User: Which surface of the target does this antibody Fv cover? The target is inosine-5'-monophosphate dehydrogenase from Euryarchaeota, possibly just one domain of it.

Target sequence: MPLRETTRGPRVLDIMDRKVIAIREDEEIRAAAQKLLKGETNHLPVINTTGQLVGIVTTYDISKAVVSPGKASLVRDIMKKKVITTMPEEAVDVAVRKLEQYNISALPVVDGEKRVIGMLTAMNLGKLFGRWLK

Starting antibody: VH: QVQLQESGPGLVKPSQTLSLSCTVSGGSVDDSDARWSWIRQYPGKGLEWIGYIQDEVITNYNPSLKSRITISQHTSENQFSLKLNSVTVADTAVYYCARVHLSDYSPEAFDIWGQGTMVTVSS VL: QSVLTQPPSASGSPGQSVTISCTGTSSDVWKMKYVSWYQHHPGKAPKLIISEATKRASGVPDRFSGSKSGNTASLTVSGLQAEDEAEYYCSSFDKSLRTVFGGGTKLTVL

In silico complex, binder last:
Amino acid sequence: MPLRETTRGPRVLDIMDRKVIAIREDEEIRAAAQKLLKGETNHLPVINTTGQLVGIVTTYDISKAVVSPGKASLVRDIMKKKVITTMPEEAVDVAVRKLEQYNISALPVVDGEKRVIGMLTAMNLGKLFGRWLK
Amino acid sequence: QVQLQESGPGLVKPSQTLSLSCTVSGGSVDDSDARWSWIRQYPGKGLEWIGYIQDEVITNYNPSLKSRITISQHTSENQFSLKLNSVTVADTAVYYCARVHLSDYSPEAFDIWGQGTMVTVSS
Amino acid sequence: QSVLTQPPSASGSPGQSVTISCTGTSSDVWKMKYVSWYQHHPGKAPKLIISEATKRASGVPDRFSGSKSGNTASLTVSGLQAEDEAEYYCSSFDKSLRTVFGGGTKLTVL
Repeated sequence: MPLRETTRGPRVLDIMDRKVIAIREDEEIRAAAQKLLKGETNHLPVINTTGQLVGIVTTYDISKAVVSPGKASLVRDIMKKKVITTMPEEAVDVAVRKLEQYNISALPVVDGEKRVIGMLTAMNLGKLFGRWLK
Repeated sequence: QVQLQESGPGLVKPSQTLSLSCTVSGGSVDDSDARWSWIRQYPGKGLEWIGYIQDEVITNYNPSLKSRITISQHTSENQFSLKLNSVTVADTAVYYCARVHLSDYSPEAFDIWGQGTMVTVSS
Repeated sequence: QSVLTQPPSASGSPGQSVTISCTGTSSDVWKMKYVSWYQHHPGKAPKLIISEATKRASGVPDRFSGSKSGNTASLTVSGLQAEDEAEYYCSSFDKSLRTVFGGGTKLTVL
């Protein structure tokens, strides 16, 4: 049985989406919706003025705000503030366990200063799993 | 055919702010697939990465310079810029703007470079 | 201090092959497949030669090739020509995806 060397899985860096889009927390919800549509993505990292991750907003969050009777107008009003993340050197199987454990479909990839440098999505993982099933 | 061209002063006094612009032609600075980068080279020395901006709001800076750097995107002028505060003689260098294009290629490959602009910091 | 170590100089005669190394730390093995190489003639912009350790950039002759093994990437210039005399830089990145350049290698064609 081969030891470890041939069974090392890919790192998050190897499959993550480096074409990252983001939005500042003080922007309007409409701007977030426009970015999600133009980026053809369902998840948008939210950053503060120093570029640090402070939240995540989804198409579902925006839809929920539209139909709610509240007066939310800014991204910070609707974003999820507790964000589960990963890092570029983390093994993909660890990242997959995070997705399963927290029942989520995307992970912002951050560095040690919480700056967003990538996104790991179901599409990235789907491509990897497709190779394995064959 | 995307092309990059640096512009700015060739001479800056110590303690002042160095301001450089990079004009993008043949393409749009508002390309979210691009990291718009600054790199410099000291006289007789190697290359030093300064930082980049991506998607107007995502920045990443060299830790040794980060307190002095601002990189900004100016979509209406199809430009991006570098400001470096509180310069000293040690900031004398040729400054290049460069692009990393993130489609299916390496994220750290600078596929397009400007011709460079010499900046001298002298009292 | 540079994270990537290159020999400060290399040389070869016309028609020969020269290999320039770019060595990271032992913890850099997983990143070496993302090394890029640049050619820099004095007074001109650097030019991308190799990306992803082995992929030649558009318009770069086949005599330029890249490889990697462990924590070392290598650029080989075969069929050496006078115009290959230049500085060569490798690049990689740190854990925050910040670019790190090697110190550079001055290639002399004898």

Expert: It covers the target's stretch from Leu13 to Arg24, where hydrophobic and charged side chains mingle, along with Lys35, Ile47 and the segment from Asp111 to Ile117. The structures are computed rather than measured, and each effect on binding is likewise a judgment drawn from how a prediction model rates the interface.

Antibody residues are marked heavy or light, and numbering runs sequentially along each chain instead of following an antibody scheme. Each mutant is built on and compared with the incumbent, the best design so far.

User: What does light Tyr34Lys do?

Expert: Predicted binding is much weaker, so the starting design remains the incumbent. In CDR-L1, the tyrosine rests against target Leu13 and hydrogen-bonds to target Asp14. With lysine, the antibody cannot be placed reliably, leaving no new contacts to interpret. Although lysine might seem a good partner for aspartate, it adds positive charge beside light Lys33 and near target Arg18, which may be the trouble.

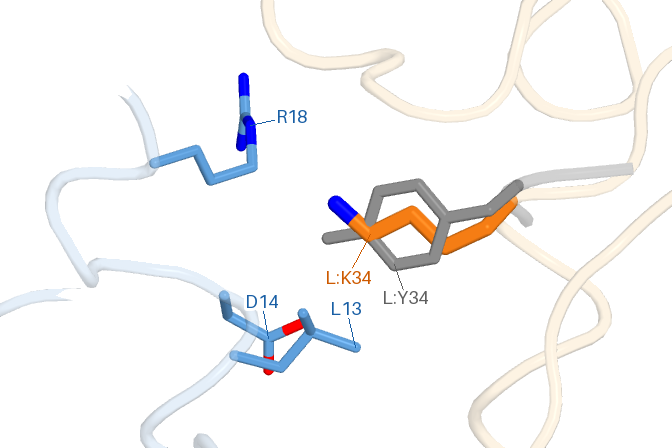
Light Tyr34Lys is shown with the old side chain in gray, the new one in orange, and target Leu13, Asp14 and Arg18 in blue. In every panel, a dashed line is a polar contact in that particular model; the discussion ignores those that don't recur across predictions.

User: How about light Phe93Tyr?

Expert: This mutant ranks lower and is dropped. The CDR-L3 phenylalanine lies against target Leu13, whereas tyrosine holds no consistent contact, although light Leu97 picks up target Met16. The added hydroxyl probably suits this hydrophobic spot poorly, since burying a polar group without a partner is costly.

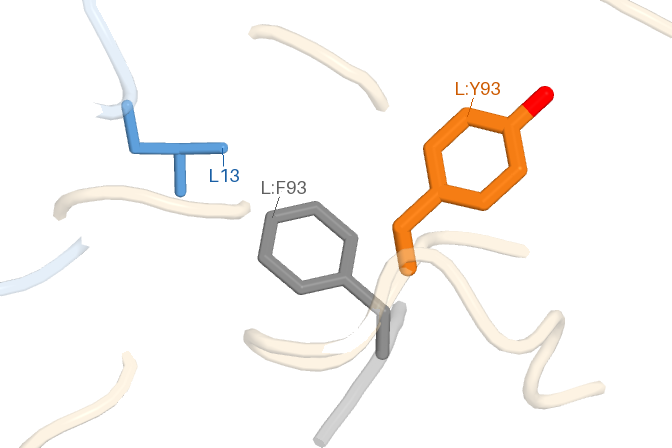
Light Phe93Tyr is shown with target Leu13.

User: And heavy Gln54Trp?

Expert: Predicted affinity decreases sharply, and glutamine stays. From CDR-H2, it hydrogen-bonds to the target backbone at Arg18 and Val20. The tryptophan mutant has no trustworthy docking arrangement. A likely reason is that a bulky ring can neither fit so near the backbone nor reproduce the bonds of a slim amide.

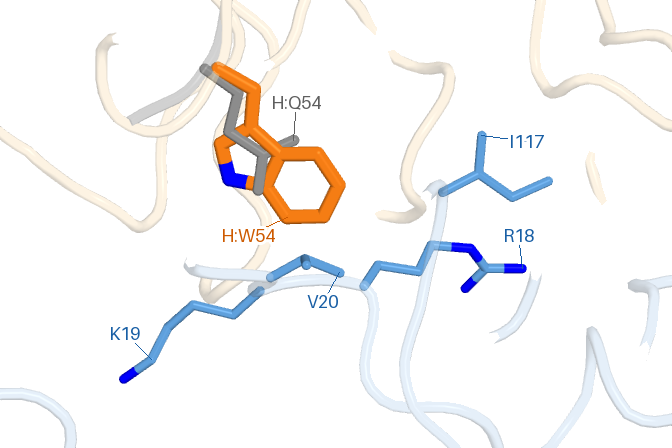
Heavy Gln54Trp is overlaid on the earlier design's pose, with target Arg18, Lys19, Val20 and Ile117.

User: What happens next door, with heavy Asp55Asn?

Expert: The modelled interaction gets stronger, making this the incumbent. Aspartate touches target Ile21, hydrogen-bonds to the backbone of target Ala22 and forms a salt bridge with target Lys35. Asparagine instead bonds to the backbone of target Val20. Elsewhere, heavy Glu108 gains contact with target Arg18, and heavy Ile58 loses target Ile21. Asparagine can donate a hydrogen bond as well as accept one, which may suit this stretch of backbone enough to outweigh the lost salt bridge.

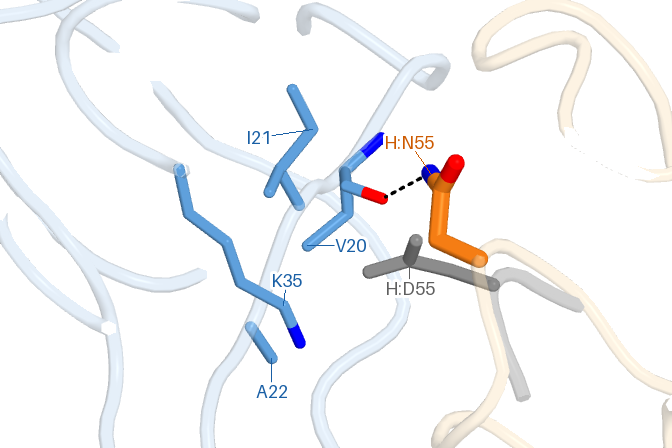
Heavy Asp55Asn appears with target Val20, Ile21, Ala22 and Lys35.

User: How does heavy Ile58Arg fare?

Expert: It ranks far lower, so the incumbent stands. This CDR-H2 isoleucine covers target Val20 and Ala22, while arginine leaves the prediction without a dependable complex. Presumably a long, charged side chain is a poor match for that small nonpolar patch.

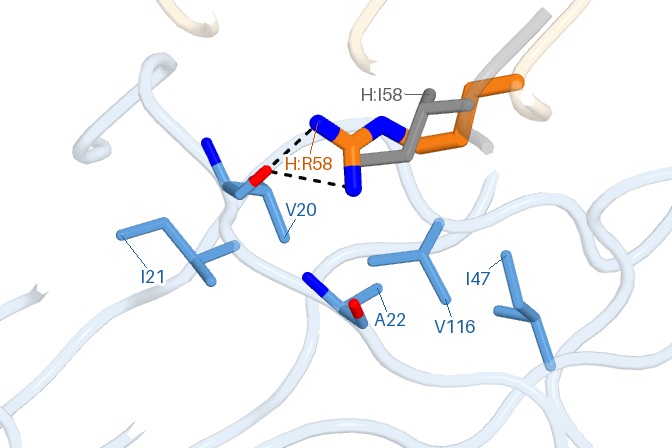
Heavy Ile58Arg is drawn with target Val20, Ile21, Ala22, Ile47 and Val116.

User: What about heavy Val57Ile?

Expert: Predicted affinity increases, and the mutation is carried forward. Valine, also in CDR-H2, contacts target Ala22, Arg24 and Ile47. Isoleucine keeps these and reaches target Ile23 too. Its extra carbon seems to fill available space while preserving the branched, hydrophobic shape.

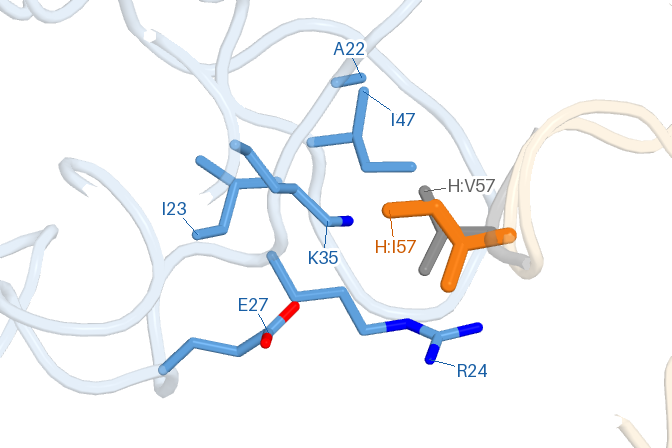
Heavy Val57Ile is shown among target Ala22, Ile23, Arg24 and Ile47.

User: What does light Tyr34Phe give?

Expert: Predicted binding is about the same, and tyrosine is retained. Removing the hydroxyl removes the hydrogen bond to target Asp14. The ring also loses its contact with target Leu13 and only grazes target Asp14 and Arg18. This suggests that the tyrosine's contacts contribute little overall.

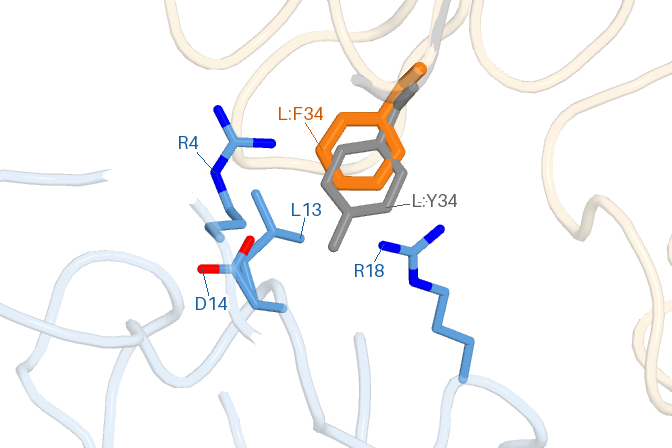
Light Tyr34Phe appears with target Arg4, Leu13, Asp14 and Arg18.

User: And light Tyr34Pro?

Expert: It ranks roughly level with the incumbent, which stays. Proline makes no lasting target contact in place of the tyrosine's, and light Lys33 loses its salt bridge to target Asp14. Possibly in compensation, light Lys95 meets target Pro88 and light Leu97 meets target Arg18. Since both phenylalanine and proline are tolerated, the lysine result probably reflects what lysine introduces more than the loss of tyrosine.

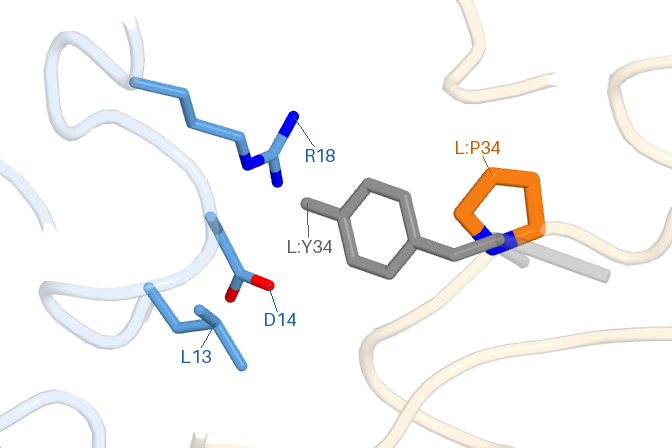
Light Tyr34Pro is drawn with target Leu13, Asp14 and Arg18.

User: What is the effect of heavy Pro107Ala?

Expert: Predicted affinity is higher, and this mutant becomes the incumbent. The CDR-H3 proline leans on target Arg18, which alanine only brushes, while light Lys95 gains contact with target Glu89. These contacts do not clearly explain the gain. Releasing proline's backbone constraint may let the loop settle more comfortably.

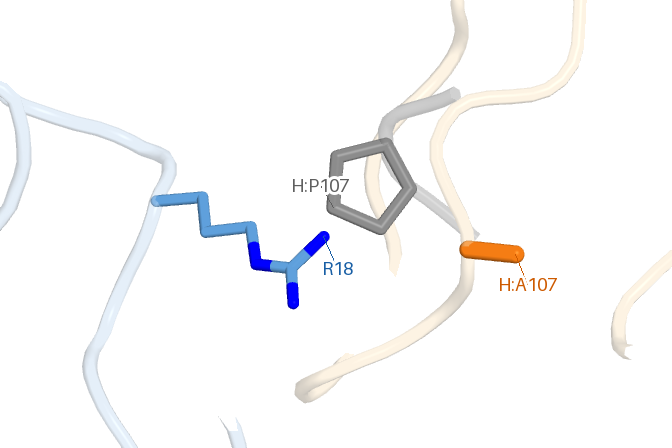
Heavy Pro107Ala is shown near target Arg18, with the old antibody overlaid on the new pose.

User: What about heavy Ser32Leu together with heavy Asp104Glu?

Expert: Predicted binding is stronger, and both are kept. In CDR-H1, serine scarcely reaches target Lys19, whereas leucine lies against target Lys38. In CDR-H3, aspartate only skims target Lys19, Lys127 and Arg131, whereas the longer glutamate rests on that Lys127 and forms a salt bridge with it.

Heavy Arg35 also gains a hydrogen bond to the backbone of target Arg18. The salt bridge from heavy Asp30 to target Lys38 is lost, as is the packing of heavy Asp33 against target Lys19 and light Trp30 against target Arg11. Longer reach may help at either mutated position, but neither mutation can be credited alone.

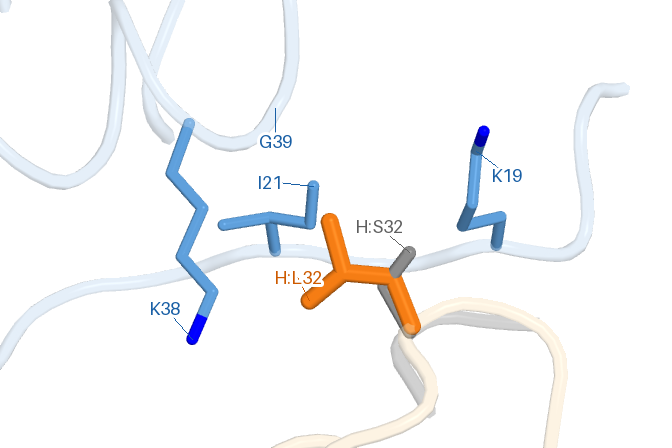
Heavy Ser32Leu appears with target Lys19, Ile21, Lys38 and Gly39.

User: How does heavy Gln54Phe with heavy Ile57Gln turn out?

Expert: The modelled interaction gets much weaker, and neither is adopted. In the incumbent, heavy Gln54 bonds to the backbone of target Arg18, and heavy Ile57 sits against target Ala22, Ile23, Arg24 and Ile47. The mutant's placement is too uncertain to assign contacts. It puts a ring at a hydrogen-bonding site and a polar amide on a largely hydrophobic patch, so either mutation or both could be responsible.

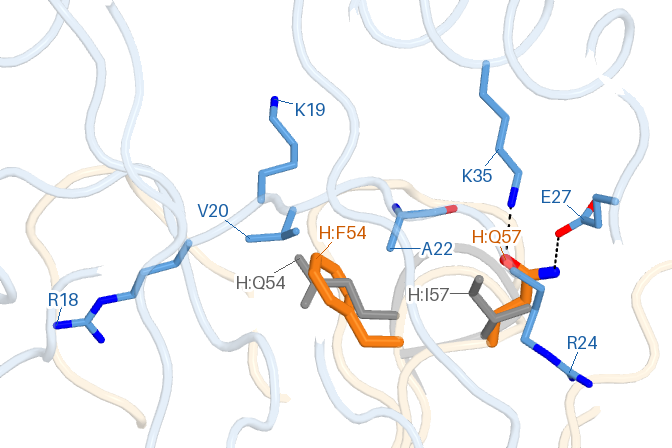
Heavy Gln54Phe and heavy Ile57Gln are shown with target Arg18, Lys19, Val20, Ala22 and Arg24.

User: And heavy Ile57Leu with light Lys33Tyr?

Expert: Predicted affinity is essentially unchanged, so the incumbent holds. Leucine keeps target Ile23 and Arg24 but lets go of target Ala22 and Ile47. In CDR-L1, tyrosine trades the lysine's salt bridge with target Asp14 for a faint touch on target Glu5. Heavy Tyr105 also loses target Ile15 and Arg131. The contacts do not explain why these losses cost so little, and the mutations' separate effects are unknown.

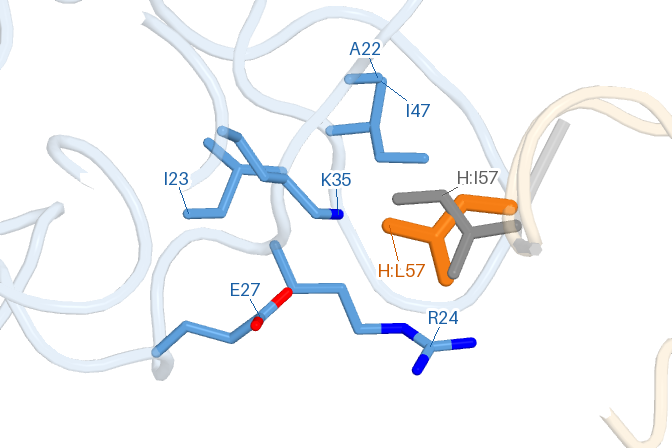
Heavy Ile57Leu is drawn with target Ala22, Ile23, Arg24 and Ile47.

User: What does heavy Ile57Asp do?

Expert: Predicted affinity is far lower, and isoleucine stays. Aspartate gives up the packing against target Ala22, Ile23, Arg24 and Ile47. It forms a salt bridge with target Lys35 but also sits near the like charge of target Glu27. Meanwhile, heavy Leu32 gains target Ile21 and heavy Tyr105 loses target Ile15. Lost hydrophobic contact and charge repulsion plausibly outweigh the new bridge.

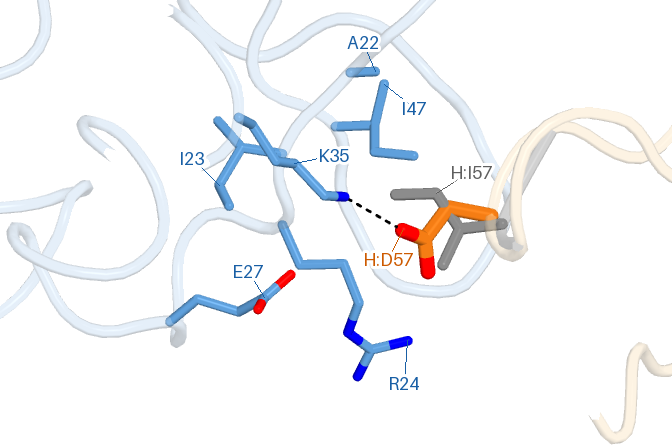
Heavy Ile57Asp appears with target Ala22, Ile23, Arg24, Glu27, Lys35 and Ile47.

User: How about heavy Tyr105Ser?

Expert: The modelled interaction hardly changes, and the incumbent remains. The CDR-H3 tyrosine lies against target Ile15 and Arg131, while serine has no stable target partner. The ring's contacts therefore appear dispensable.

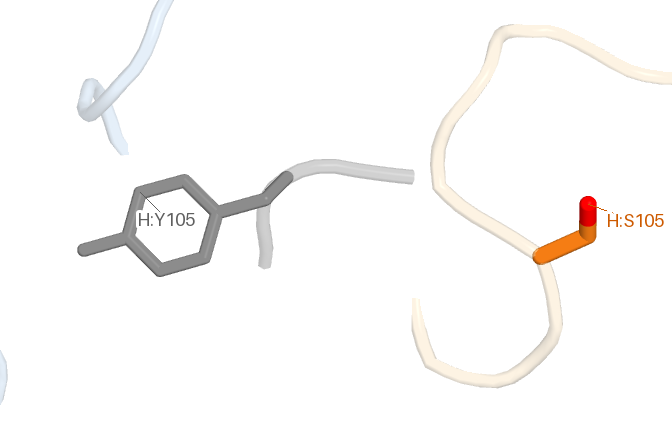
Heavy Tyr105Ser is shown with the old antibody overlaid on the new pose and no target residue near enough to draw.

User: What happens with heavy Leu102Phe?

Expert: It ranks about the same and is not carried forward. Both side chains contact target Arg18 and Lys19 from CDR-H3. Heavy Leu32 gains target Ile21, light Trp30 gains target Glu89, and light Tyr34 gains target Leu13. Against that, heavy Asp33 loses its salt bridge to target Lys19, heavy Arg35 its bond to the backbone of target Arg18, and heavy Tyr105 its contact with target Arg131. The gains and losses may simply cancel.

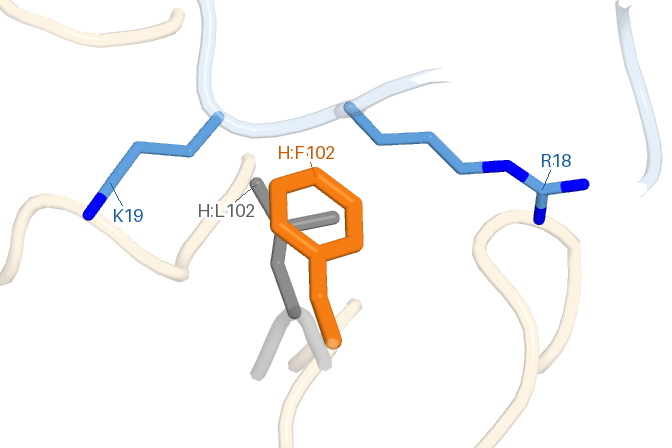
Heavy Leu102Phe is drawn with target Arg18 and Lys19.

User: And heavy Tyr105Trp?

Expert: There is no real change in predicted binding, so tyrosine stays. Tryptophan keeps target Ile15 and Arg131 and adds target Asp14, while heavy Arg35 loses its bond to the backbone of target Arg18. With serine and tryptophan both neutral, size seems to matter little here.

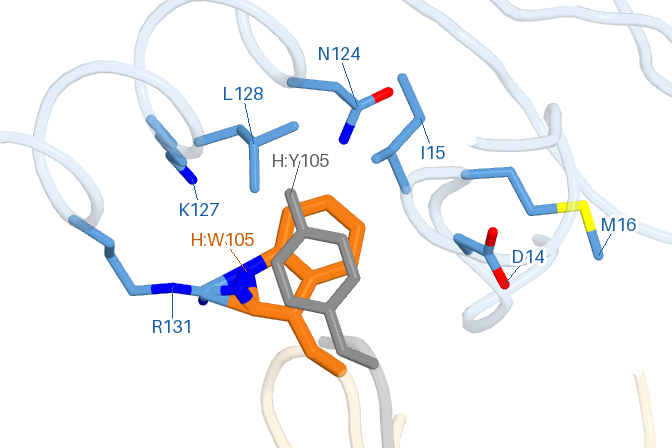
Heavy Tyr105Trp appears with target residues including Asp14, Ile15, Lys127 and Arg131.

User: Which design is best overall?

Expert: The incumbent carrying heavy Ser32Leu, Asp55Asn, Val57Ile, Asp104Glu and Pro107Ala, with its light chain unchanged. It ranks far higher than the start, and its interface is predicted with confidence.

Final antibody: VH: QVQLQESGPGLVKPSQTLSLSCTVSGGSVDDLDARWSWIRQYPGKGLEWIGYIQNEIITNYNPSLKSRITISQHTSENQFSLKLNSVTVADTAVYYCARVHLSEYSAEAFDIWGQGTMVTVSS VL: QSVLTQPPSASGSPGQSVTISCTGTSSDVWKMKYVSWYQHHPGKAPKLIISEATKRASGVPDRFSGSKSGNTASLTVSGLQAEDEAEYYCSSFDKSLRTVFGGGTKLTVL

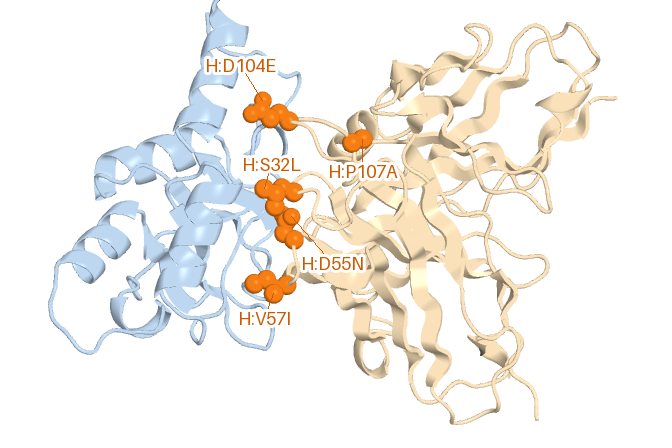
The whole final complex shows the target in pale blue, the antibody in pale orange and the side chains that differ from the start as orange spheres.

User: So what does this target want from a binder?

Expert: The predictions favor a CDR-H2 matched to the target's Arg18 to Arg24 stretch: neutral amides at heavy 54 and 55 to bond with the backbone, and branched hydrophobic side chains at heavy 57 and 58 to cover target Val20, Ala22, Ile23 and Ile47. They also favor phenylalanine at light 93 against target Leu13, alanine over proline at heavy 107 and, as a pair, heavy Leu32 and Glu104 reaching target Lys38 and Lys127.

They disfavor a bulky ring at heavy 54, aspartate at heavy 57, arginine at heavy 58, an added hydroxyl at light 93 and lysine at light 34. The other substitutions at light 34, and those at heavy 102 and 105, are tolerated without benefit. On this surface, predicted affinity seems to depend more on backbone hydrogen bonds and well-fitted hydrophobic contact than on added bulk or any single salt bridge.